# Side-chain swaps in a nanobody modelled against ferrous iron transport protein A

## The starting design

The starting design is a nanobody (VHH) directed at ferrous iron transport protein A from the TACK group, possibly a single domain of that protein. All structures and outcomes here are model predictions, and none has been checked by experiment.

Target sequence: MNNSDENKKRVSLTELRAGESGTVVAIIPSHGRGRGCGHARRIMEMGITPGTRITVIGSAPFHGPIEVLVRGSRIVVGRGIAERIIVEVYRSNGKDD

Starting binder sequence: QVQLVESGGGLVQAGGSLRLSCAASGFTIRNSWLYWYRQAPGKEREWVAAINDDGSRTRYADSVKGRFTISRDNAKNTVYLQMNSLKPEDTAVYYCNVIHPTPTGLYDKYWGQGTQVTVSA

Folding the sequences together gives this model.
Amino acid sequence: MNNSDENKKRVSLTELRAGESGTVVAIIPSHGRGRGCGHARRIMEMGITPGTRITVIGSAPFHGPIEVLVRGSRIVVGRGIAERIIVEVYRSNGKDD
Amino acid sequence: QVQLVESGGGLVQAGGSLRLSCAASGFTIRNSWLYWYRQAPGKEREWVAAINDDGSRTRYADSVKGRFTISRDNAKNTVYLQMNSLKPEDTAVYYCNVIHPTPTGLYDKYWGQGTQVTVSA
């Protein structure tokens, strides 16, 4: 258990700054009664699973899609998918500038 | 095979105009996010202009606002950058960047090879 709440936060992937990294801790599932697997299954099939380290390379200008580095690959996700990916991040620990 | 090919660059006097084209093949630009970037020698690549996925909104870097216009022609599968009132500081290699949606909810990101624009005083 971490003893520093100021330095460790759980946020959606959309809240990471460019260059910031986090560890995936949860993927928010779809609530609908639809057929087939929710977005969570597809996100995991891309290699984005709990425990995976993910780094935001940047977002396209004008609130465009977000490019991330995960498992050595660069992938680009829409903001709707990114909102469902919850990461644990190290915020103010000497990296603010 | 996916390709983006920029054209229309060249040497132009300050105050002049150029129109850059970026022709896409191997996919349709419909519903894609479309961007122009540029990179001057010894500098990092910088964003210049954007048009969103449905074409309803455009945005520009402050340094080019009012002088440059991004547009798209889905039927010709081509992105354009109209550059007016060119200044020597606009000298750079200009790159087309397309962020294209896939059926899986991910996006493919494509870059062109670039076209040189040189603005002489």

Residues are numbered sequentially along each chain, not by an antibody scheme.

The binder gathers around the target's Ala60–Pro65 turn. From CDR1, Trp33 lies along target Phe62 to Pro65, while Tyr35 meets Ala60 and Pro61 and hydrogen-bonds to the Pro61 backbone. Framework Trp47 also touches Pro61, and Ala50, Asn52, Arg57 and Arg59 of CDR2 surround target Phe62.

In CDR3, Ile99 rests on target Pro65, and Leu106 reaches Met46 and Val77. Binder Tyr107 covers target Pro65 and Val76 to Gly78, with a backbone hydrogen bond to Val76. Binder Lys109 touches the same valine and forms a salt bridge with target Glu67.

## Isoleucine 99 to phenylalanine

Swapping isoleucine 99 to phenylalanine in CDR3 is computed to be strongly favorable. Isoleucine reaches only target Pro65, whereas the ring also meets Ala60 and Val76, probably filling a nonpolar space between these strand residues. Binder Lys109 loses its contact with Val76. This variant becomes the best design so far.

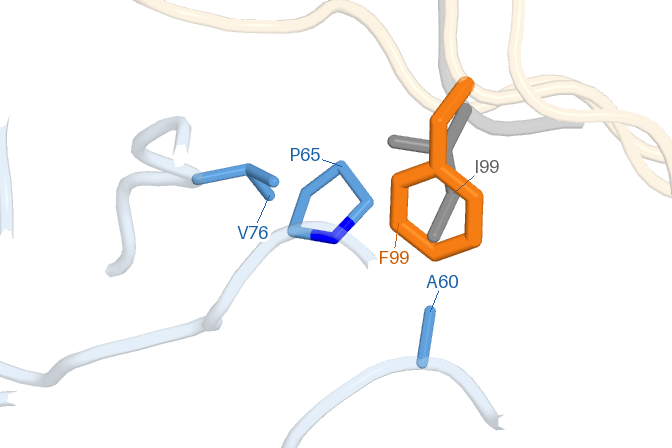
Isoleucine 99 to phenylalanine beside target Ala60, Pro65 and Val76, with the old side chain gray, the new one orange and target residues blue. Here and below, any dashes link polar atoms that lie close in one sampled model; the text counts only contacts that most of the models share.

## Alanine 50 to lysine

With alanine 50 changed to lysine in CDR2, the variant ranks far lower. Lysine keeps the contact with target Phe62 and even adds a hydrogen bond to its backbone. A long, charged side chain beside that ring may cost more in crowding and lost hydration than the bond repays. Ala50 stays.

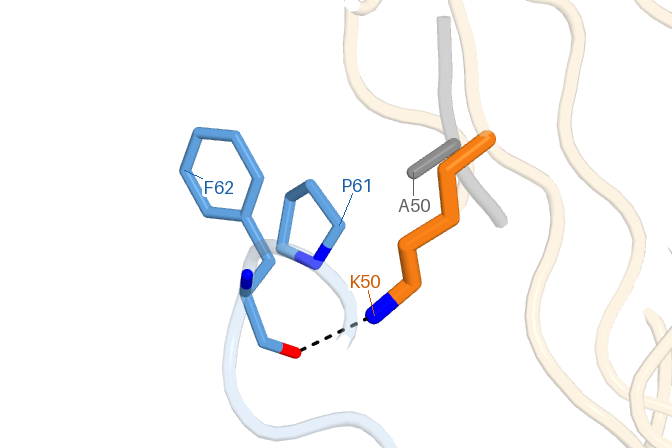
Alanine 50 to lysine, with target Pro61 and Phe62.

## Arginine 59 to tryptophan, threonine 104 to glutamate, tyrosine 107 to valine

Combining arginine 59 to tryptophan, threonine 104 to glutamate and tyrosine 107 to valine is predicted to be very harmful. No reliable binding geometry emerges, so the new contacts are unknown. Binder Arg59 originally flanks target Phe62, Thr104 grazes Arg42 and Met46, and Tyr107 spans Pro65 and the Val76 strand. Losing that broad ring is a plausible cause, but the swaps cannot be separated. All are dropped.

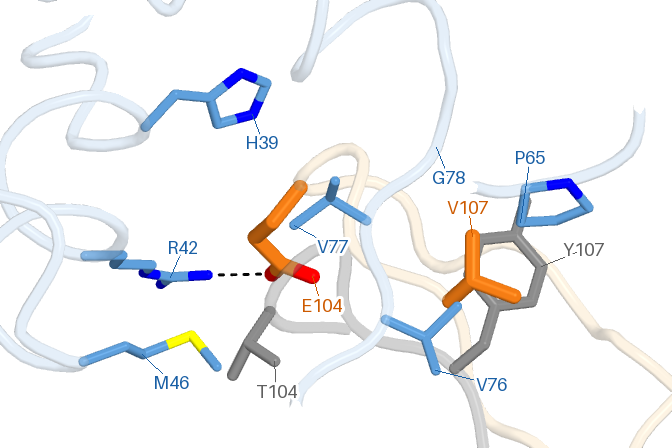
Tyrosine 107 to valine and threonine 104 to glutamate, with target His39, Arg42, Met46, Pro65, Val76, Val77 and Gly78.

## Threonine 104 to isoleucine

The swap of threonine 104 to isoleucine leaves the rank essentially unchanged. Both side chains only skim the target's helical Arg42 and Met46, and isoleucine adds a faint touch on Ile81. This CDR3 position seems too peripheral for extra hydrophobicity to pay, and threonine is retained.

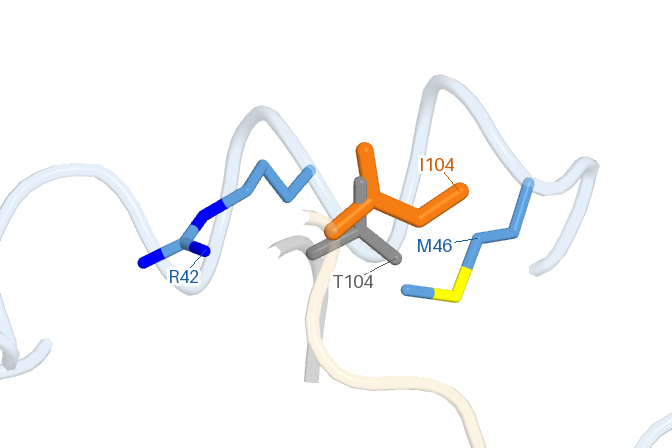
Threonine 104 to isoleucine, with target Arg42 and Met46.

## Tryptophan 33 to tyrosine, aspartate 54 to serine, arginine 57 to glycine

A variant carrying tryptophan 33 to tyrosine, aspartate 54 to serine and arginine 57 to glycine is superior by the score. The smaller ring at 33 keeps target Gly64 and Pro65 but gives up Phe62 and His63. Position 54 has no lasting target contact in either form. Gly57 hardly reaches Phe62, while binder Asn52 regains its contact with that ring.

The contacts do not explain the gain, though CDR2 may settle more easily without the charged side chains. All three swaps enter the best design so far.

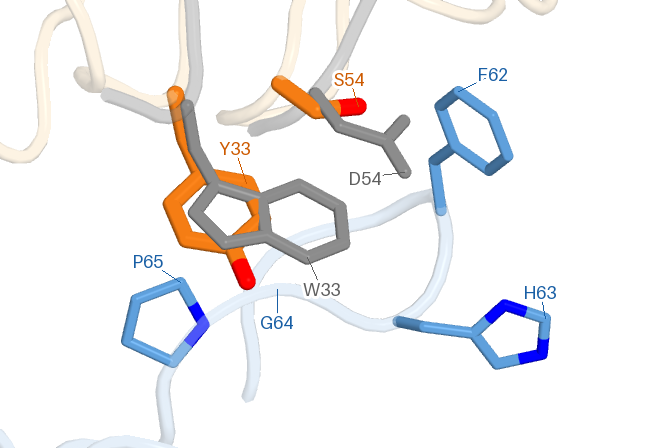
Tryptophan 33 to tyrosine and aspartate 54 to serine, with target Phe62, His63, Gly64 and Pro65.

## Tyrosine 33 to tryptophan

Returning tyrosine 33 to tryptophan is predicted to be harmless, with no clear benefit. Tryptophan recovers target His63 and still covers Gly64 and Pro65. Either ring apparently suits this turn, which suggests that the preceding gain owes more to the CDR2 swaps. Tyr33 is kept.

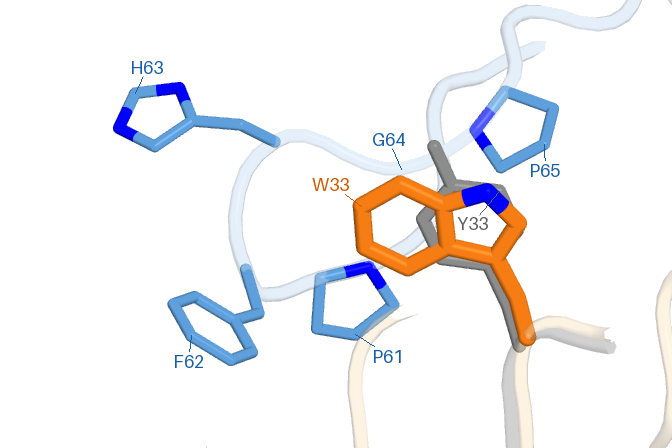
Tyrosine 33 to tryptophan, with target Pro61 through Pro65.

## Glycine 105 to proline

Changing glycine 105 to proline in CDR3 makes the design rank higher. Glycine merely brushes target Val77, Gly78 and Ile81. Proline sits against the helical residues His39, Ile43 and Ile81, and its backbone hydrogen-bonds to that of Gly78, although binder Leu106 loses target Val77. The compact ring probably adds nonpolar surface while stiffening the loop in a useful shape. Pro105 is carried forward.

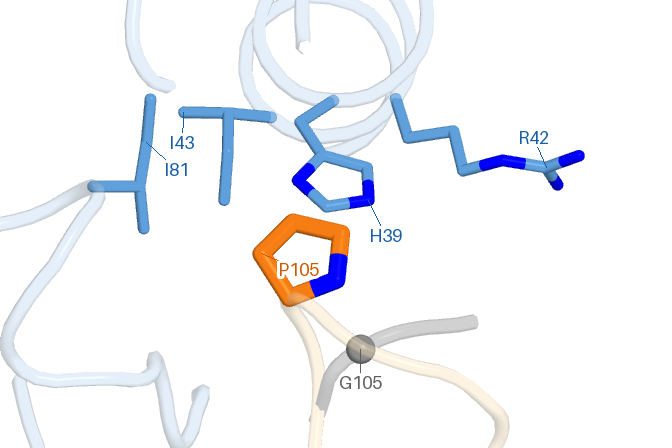
Glycine 105 to proline, with target His39, Arg42, Ile43 and Ile81.

## Glycine 57 to alanine

Swapping glycine 57 to alanine is computed to be about neutral. The added methyl group turns a glancing contact with target Phe62 into a firmer one, yet this apparently adds little at a ring the binder already surrounds. The best design so far keeps glycine.

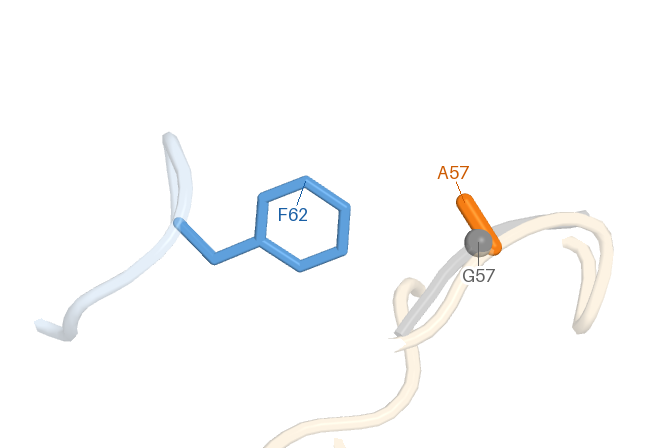
Glycine 57 to alanine, with target Phe62.

## Tyrosine 33 to lysine, arginine 59 to asparagine, tyrosine 107 to phenylalanine

Together, tyrosine 33 to lysine, arginine 59 to asparagine and tyrosine 107 to phenylalanine are far inferior by the score. The model cannot place this binder with confidence. The swaps remove the ring over target Gly64 and Pro65, shorten a neighbor of Phe62, and take the hydroxyl from the ring lying along Val76 to Gly78. Any of these could matter, and none is adopted.

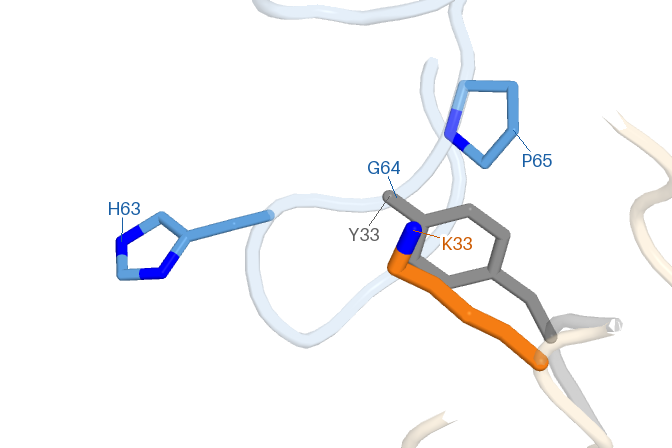
Tyrosine 33 to lysine, with the variant laid onto the earlier design's pose beside target His63, Gly64 and Pro65.

## Tyrosine 33 to proline

Tyrosine 33 to proline proves strongly unfavorable in the computation. Where tyrosine covers target Gly64 and Pro65, proline makes only a weak contact with Pro65. The target's glycine has no side chain, leaving a surface that likely calls for a broad, flat partner, and proline may also distort CDR1. Tyrosine remains.

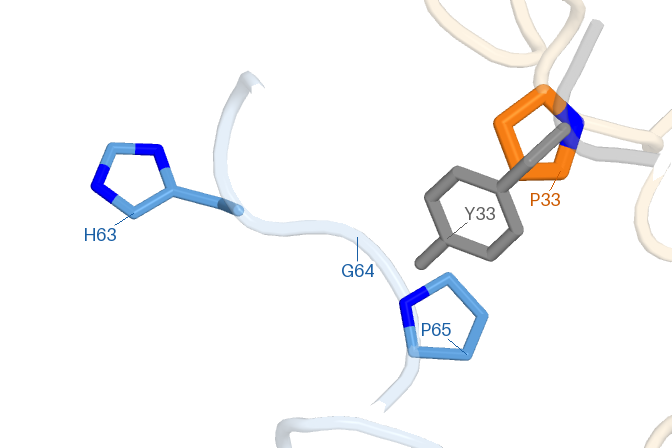
Tyrosine 33 to proline, with target His63, Gly64 and Pro65.

## Tyrosine 35 to leucine

The variant with tyrosine 35 changed to leucine ranks much lower and is not retained. Its position on the target is too uncertain to assign contacts. Tyrosine lies against target Ala60 and Pro61 and hydrogen-bonds to the Pro61 backbone. Leucine is shorter and has no hydroxyl, so hydrophobicity alone appears insufficient here.

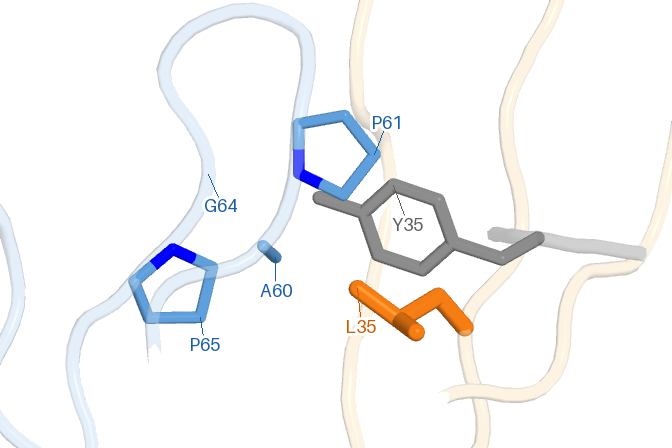
Tyrosine 35 to leucine, with target Ala60, Pro61, Gly64 and Pro65.

## Isoleucine 51 to phenylalanine, threonine 104 to glutamine, proline 105 to leucine

The set of isoleucine 51 to phenylalanine, threonine 104 to glutamine and proline 105 to leucine is predicted to be harmful. Position 51 loses its faint touch on target Phe62, and 104 stays marginal, shifting from His39 to Arg42 and Met46. Leu105 keeps target His39 and Ile81 and trades Ile43 for Arg42, but lacks the Gly78 hydrogen bond.

Binder Trp47 gains target Phe62 as Asn52 loses it, and Leu106 recovers Val77. The missing proline may be responsible, though this variant does not isolate it. The set is discarded.

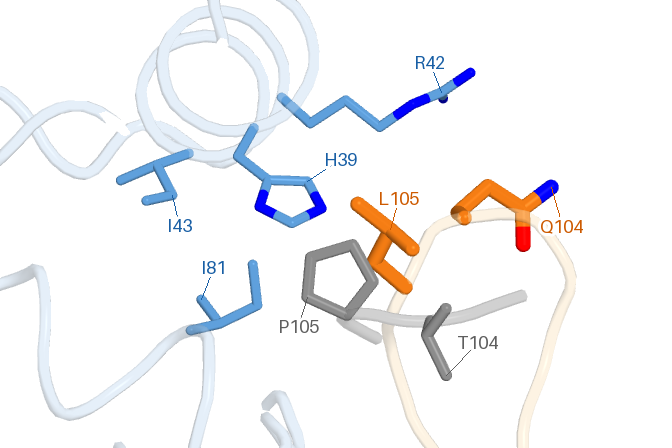
Proline 105 to leucine and threonine 104 to glutamine, with target His39, Arg42, Ile43 and Ile81.

## Alanine 50 to glycine, threonine 104 to tyrosine, proline 105 to tryptophan

With alanine 50 to glycine, threonine 104 to tyrosine and proline 105 to tryptophan, the design is inferior by the score. Gly50 has a weaker hold on target Phe62, while Tyr104 now lies against His39 and Arg42. Trp105 meets target His39, Gly80 and Ile81 and preserves the Gly78 hydrogen bond, but misses Ile43. Binder Leu106 regains target Val77.

The added aromatic surface may not offset the lost methyl group and proline ring, and no single swap can be blamed. None is kept.

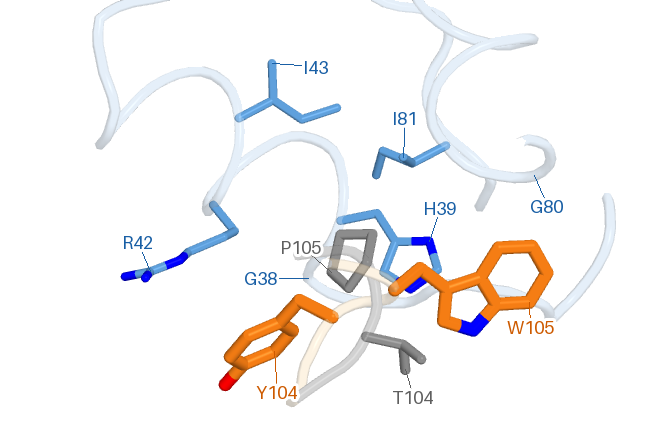
Proline 105 to tryptophan and threonine 104 to tyrosine, with target Gly38, His39, Arg42, Ile43, Gly80 and Ile81.

## Glycine 57 to phenylalanine

Replacing glycine 57 with phenylalanine is computed to be highly unfavorable. Despite its size, the new ring only grazes target Phe62. Binder Asn52 loses Phe62, Trp47 gains it, and Leu106 picks up target Val77. These shifts hardly account for so large a drop, though a rigid ring may disturb CDR2. Gly57 stays.

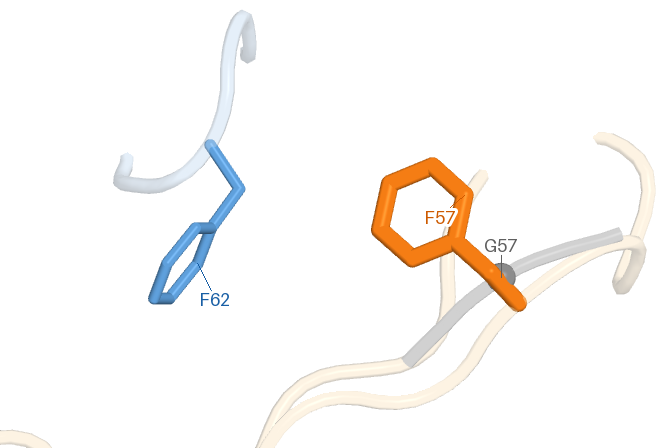
Glycine 57 to phenylalanine, with target Phe62.

## Tyrosine 35 to glutamate

For tyrosine 35 to glutamate, the predicted effect is severely harmful. Glutamate scarcely reaches target Ala60 and loses Pro61 along with the hydrogen bond. Binder Ala50 also leaves target Phe62, while Leu106 gains Val77. A carboxylate cannot normally donate a hydrogen bond and is costly to bury. As with leucine, the likely problem is losing both ring and hydroxyl, so tyrosine is kept.

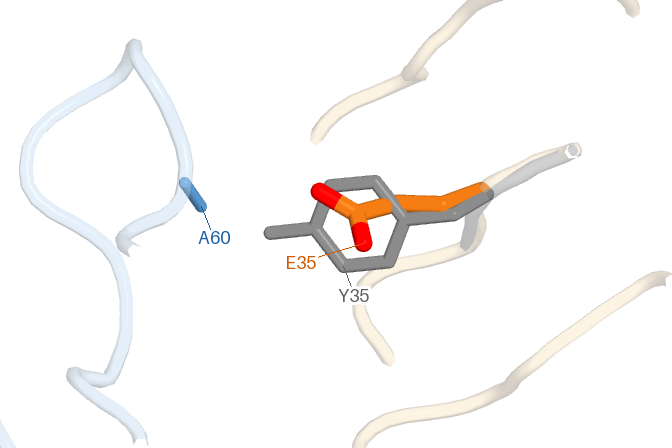
Tyrosine 35 to glutamate beside target Ala60, with the old binder laid onto the new pose.

## Phenylalanine 99 to isoleucine

Reverting phenylalanine 99 to isoleucine lowers the rank. The side chain again meets only target Pro65, giving up Ala60 and Val76. Binder Leu106 gains target Ile75, but Pro105 loses its hydrogen bond to Gly78, suggesting that the ring also helps position the rest of CDR3. Phe99 is retained.

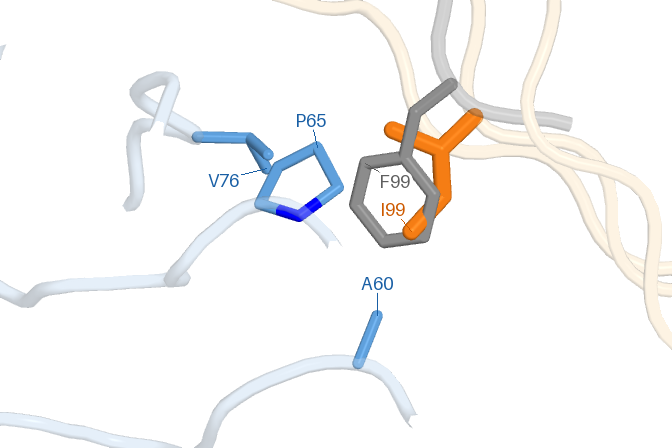
Phenylalanine 99 to isoleucine, with target Ala60, Pro65 and Val76.

## Tyrosine 33 to tryptophan, proline 105 to glycine, leucine 106 to phenylalanine

Tyrosine 33 to tryptophan, proline 105 to glycine and leucine 106 to phenylalanine are jointly computed to be unfavorable. Trp33 adds target His63, and Phe106 extends beyond Met46 to Ile43, Ile48, Ile75 and Val77. Gly105, however, only brushes target Gly78 and Ile81, and the hydrogen bond is gone.

Earlier single swaps found Trp33 neutral and proline preferable to glycine, so position 105 is the likeliest cause. The value of Phe106 alone remains unknown. The variant is set aside.

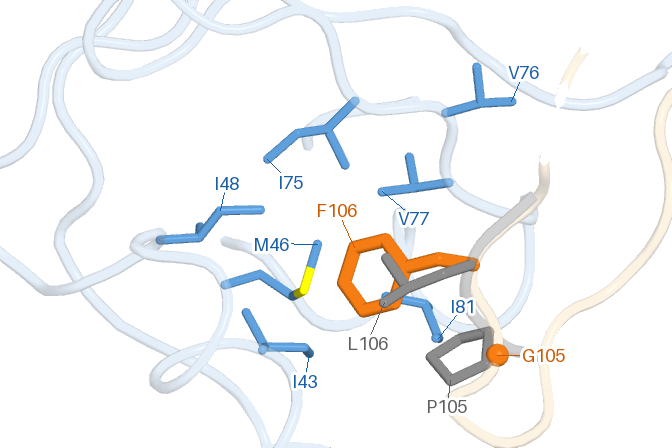
Leucine 106 to phenylalanine and proline 105 to glycine, with target Ile43, Met46, Ile48, Ile75, Val76, Val77 and Ile81.

## The final design

The best design overall is the one reached with glycine 105 to proline. It differs from the start by Tyr33, Ser54, Gly57, Phe99 and Pro105, ranks far higher, and has a confidently predicted interface.

Final binder sequence: QVQLVESGGGLVQAGGSLRLSCAASGFTIRNSYLYWYRQAPGKEREWVAAINDSGSGTRYADSVKGRFTISRDNAKNTVYLQMNSLKPEDTAVYYCNVFHPTPTPLYDKYWGQGTQVTVSA

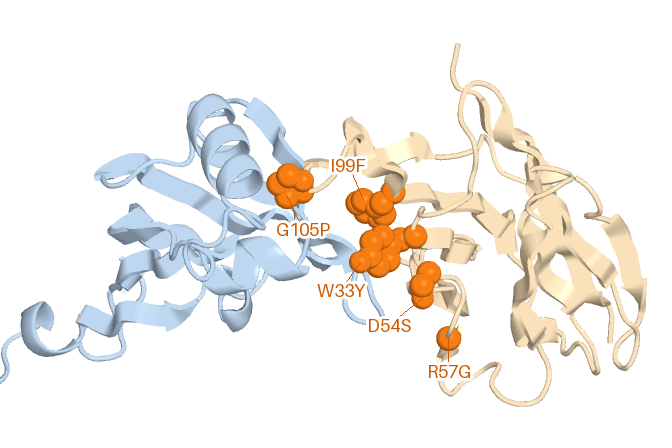
The final complex, with the target pale blue, the binder pale orange and side chains that differ from the start as orange spheres.

## What this target wants from a binder

The predictions favor aromatic cover for the target's Ala60–Pro65 turn. That means tyrosine or tryptophan at binder position 33, tyrosine at 35 for its ring and hydrogen bond, and phenylalanine at 99 to bridge toward target Val76. Beside target Phe62, they favor small residues, with alanine at 50 and glycine or alanine at 57.

At the target's helices, the models favor proline at binder position 105, which combines nonpolar contact with a backbone hydrogen bond to Gly78. Binder Trp47, Asn52, Arg59, Leu106, Tyr107 and the Lys109 salt bridge to target Glu67 complete the modelled interface, although none is varied alone.

The predictions argue against proline at 33, leucine or glutamate at 35, lysine at 50 and phenylalanine at 57, while extra hydrophobicity at 104 brings no clear gain. An added contact or hydrogen bond does not by itself imply stronger predicted binding.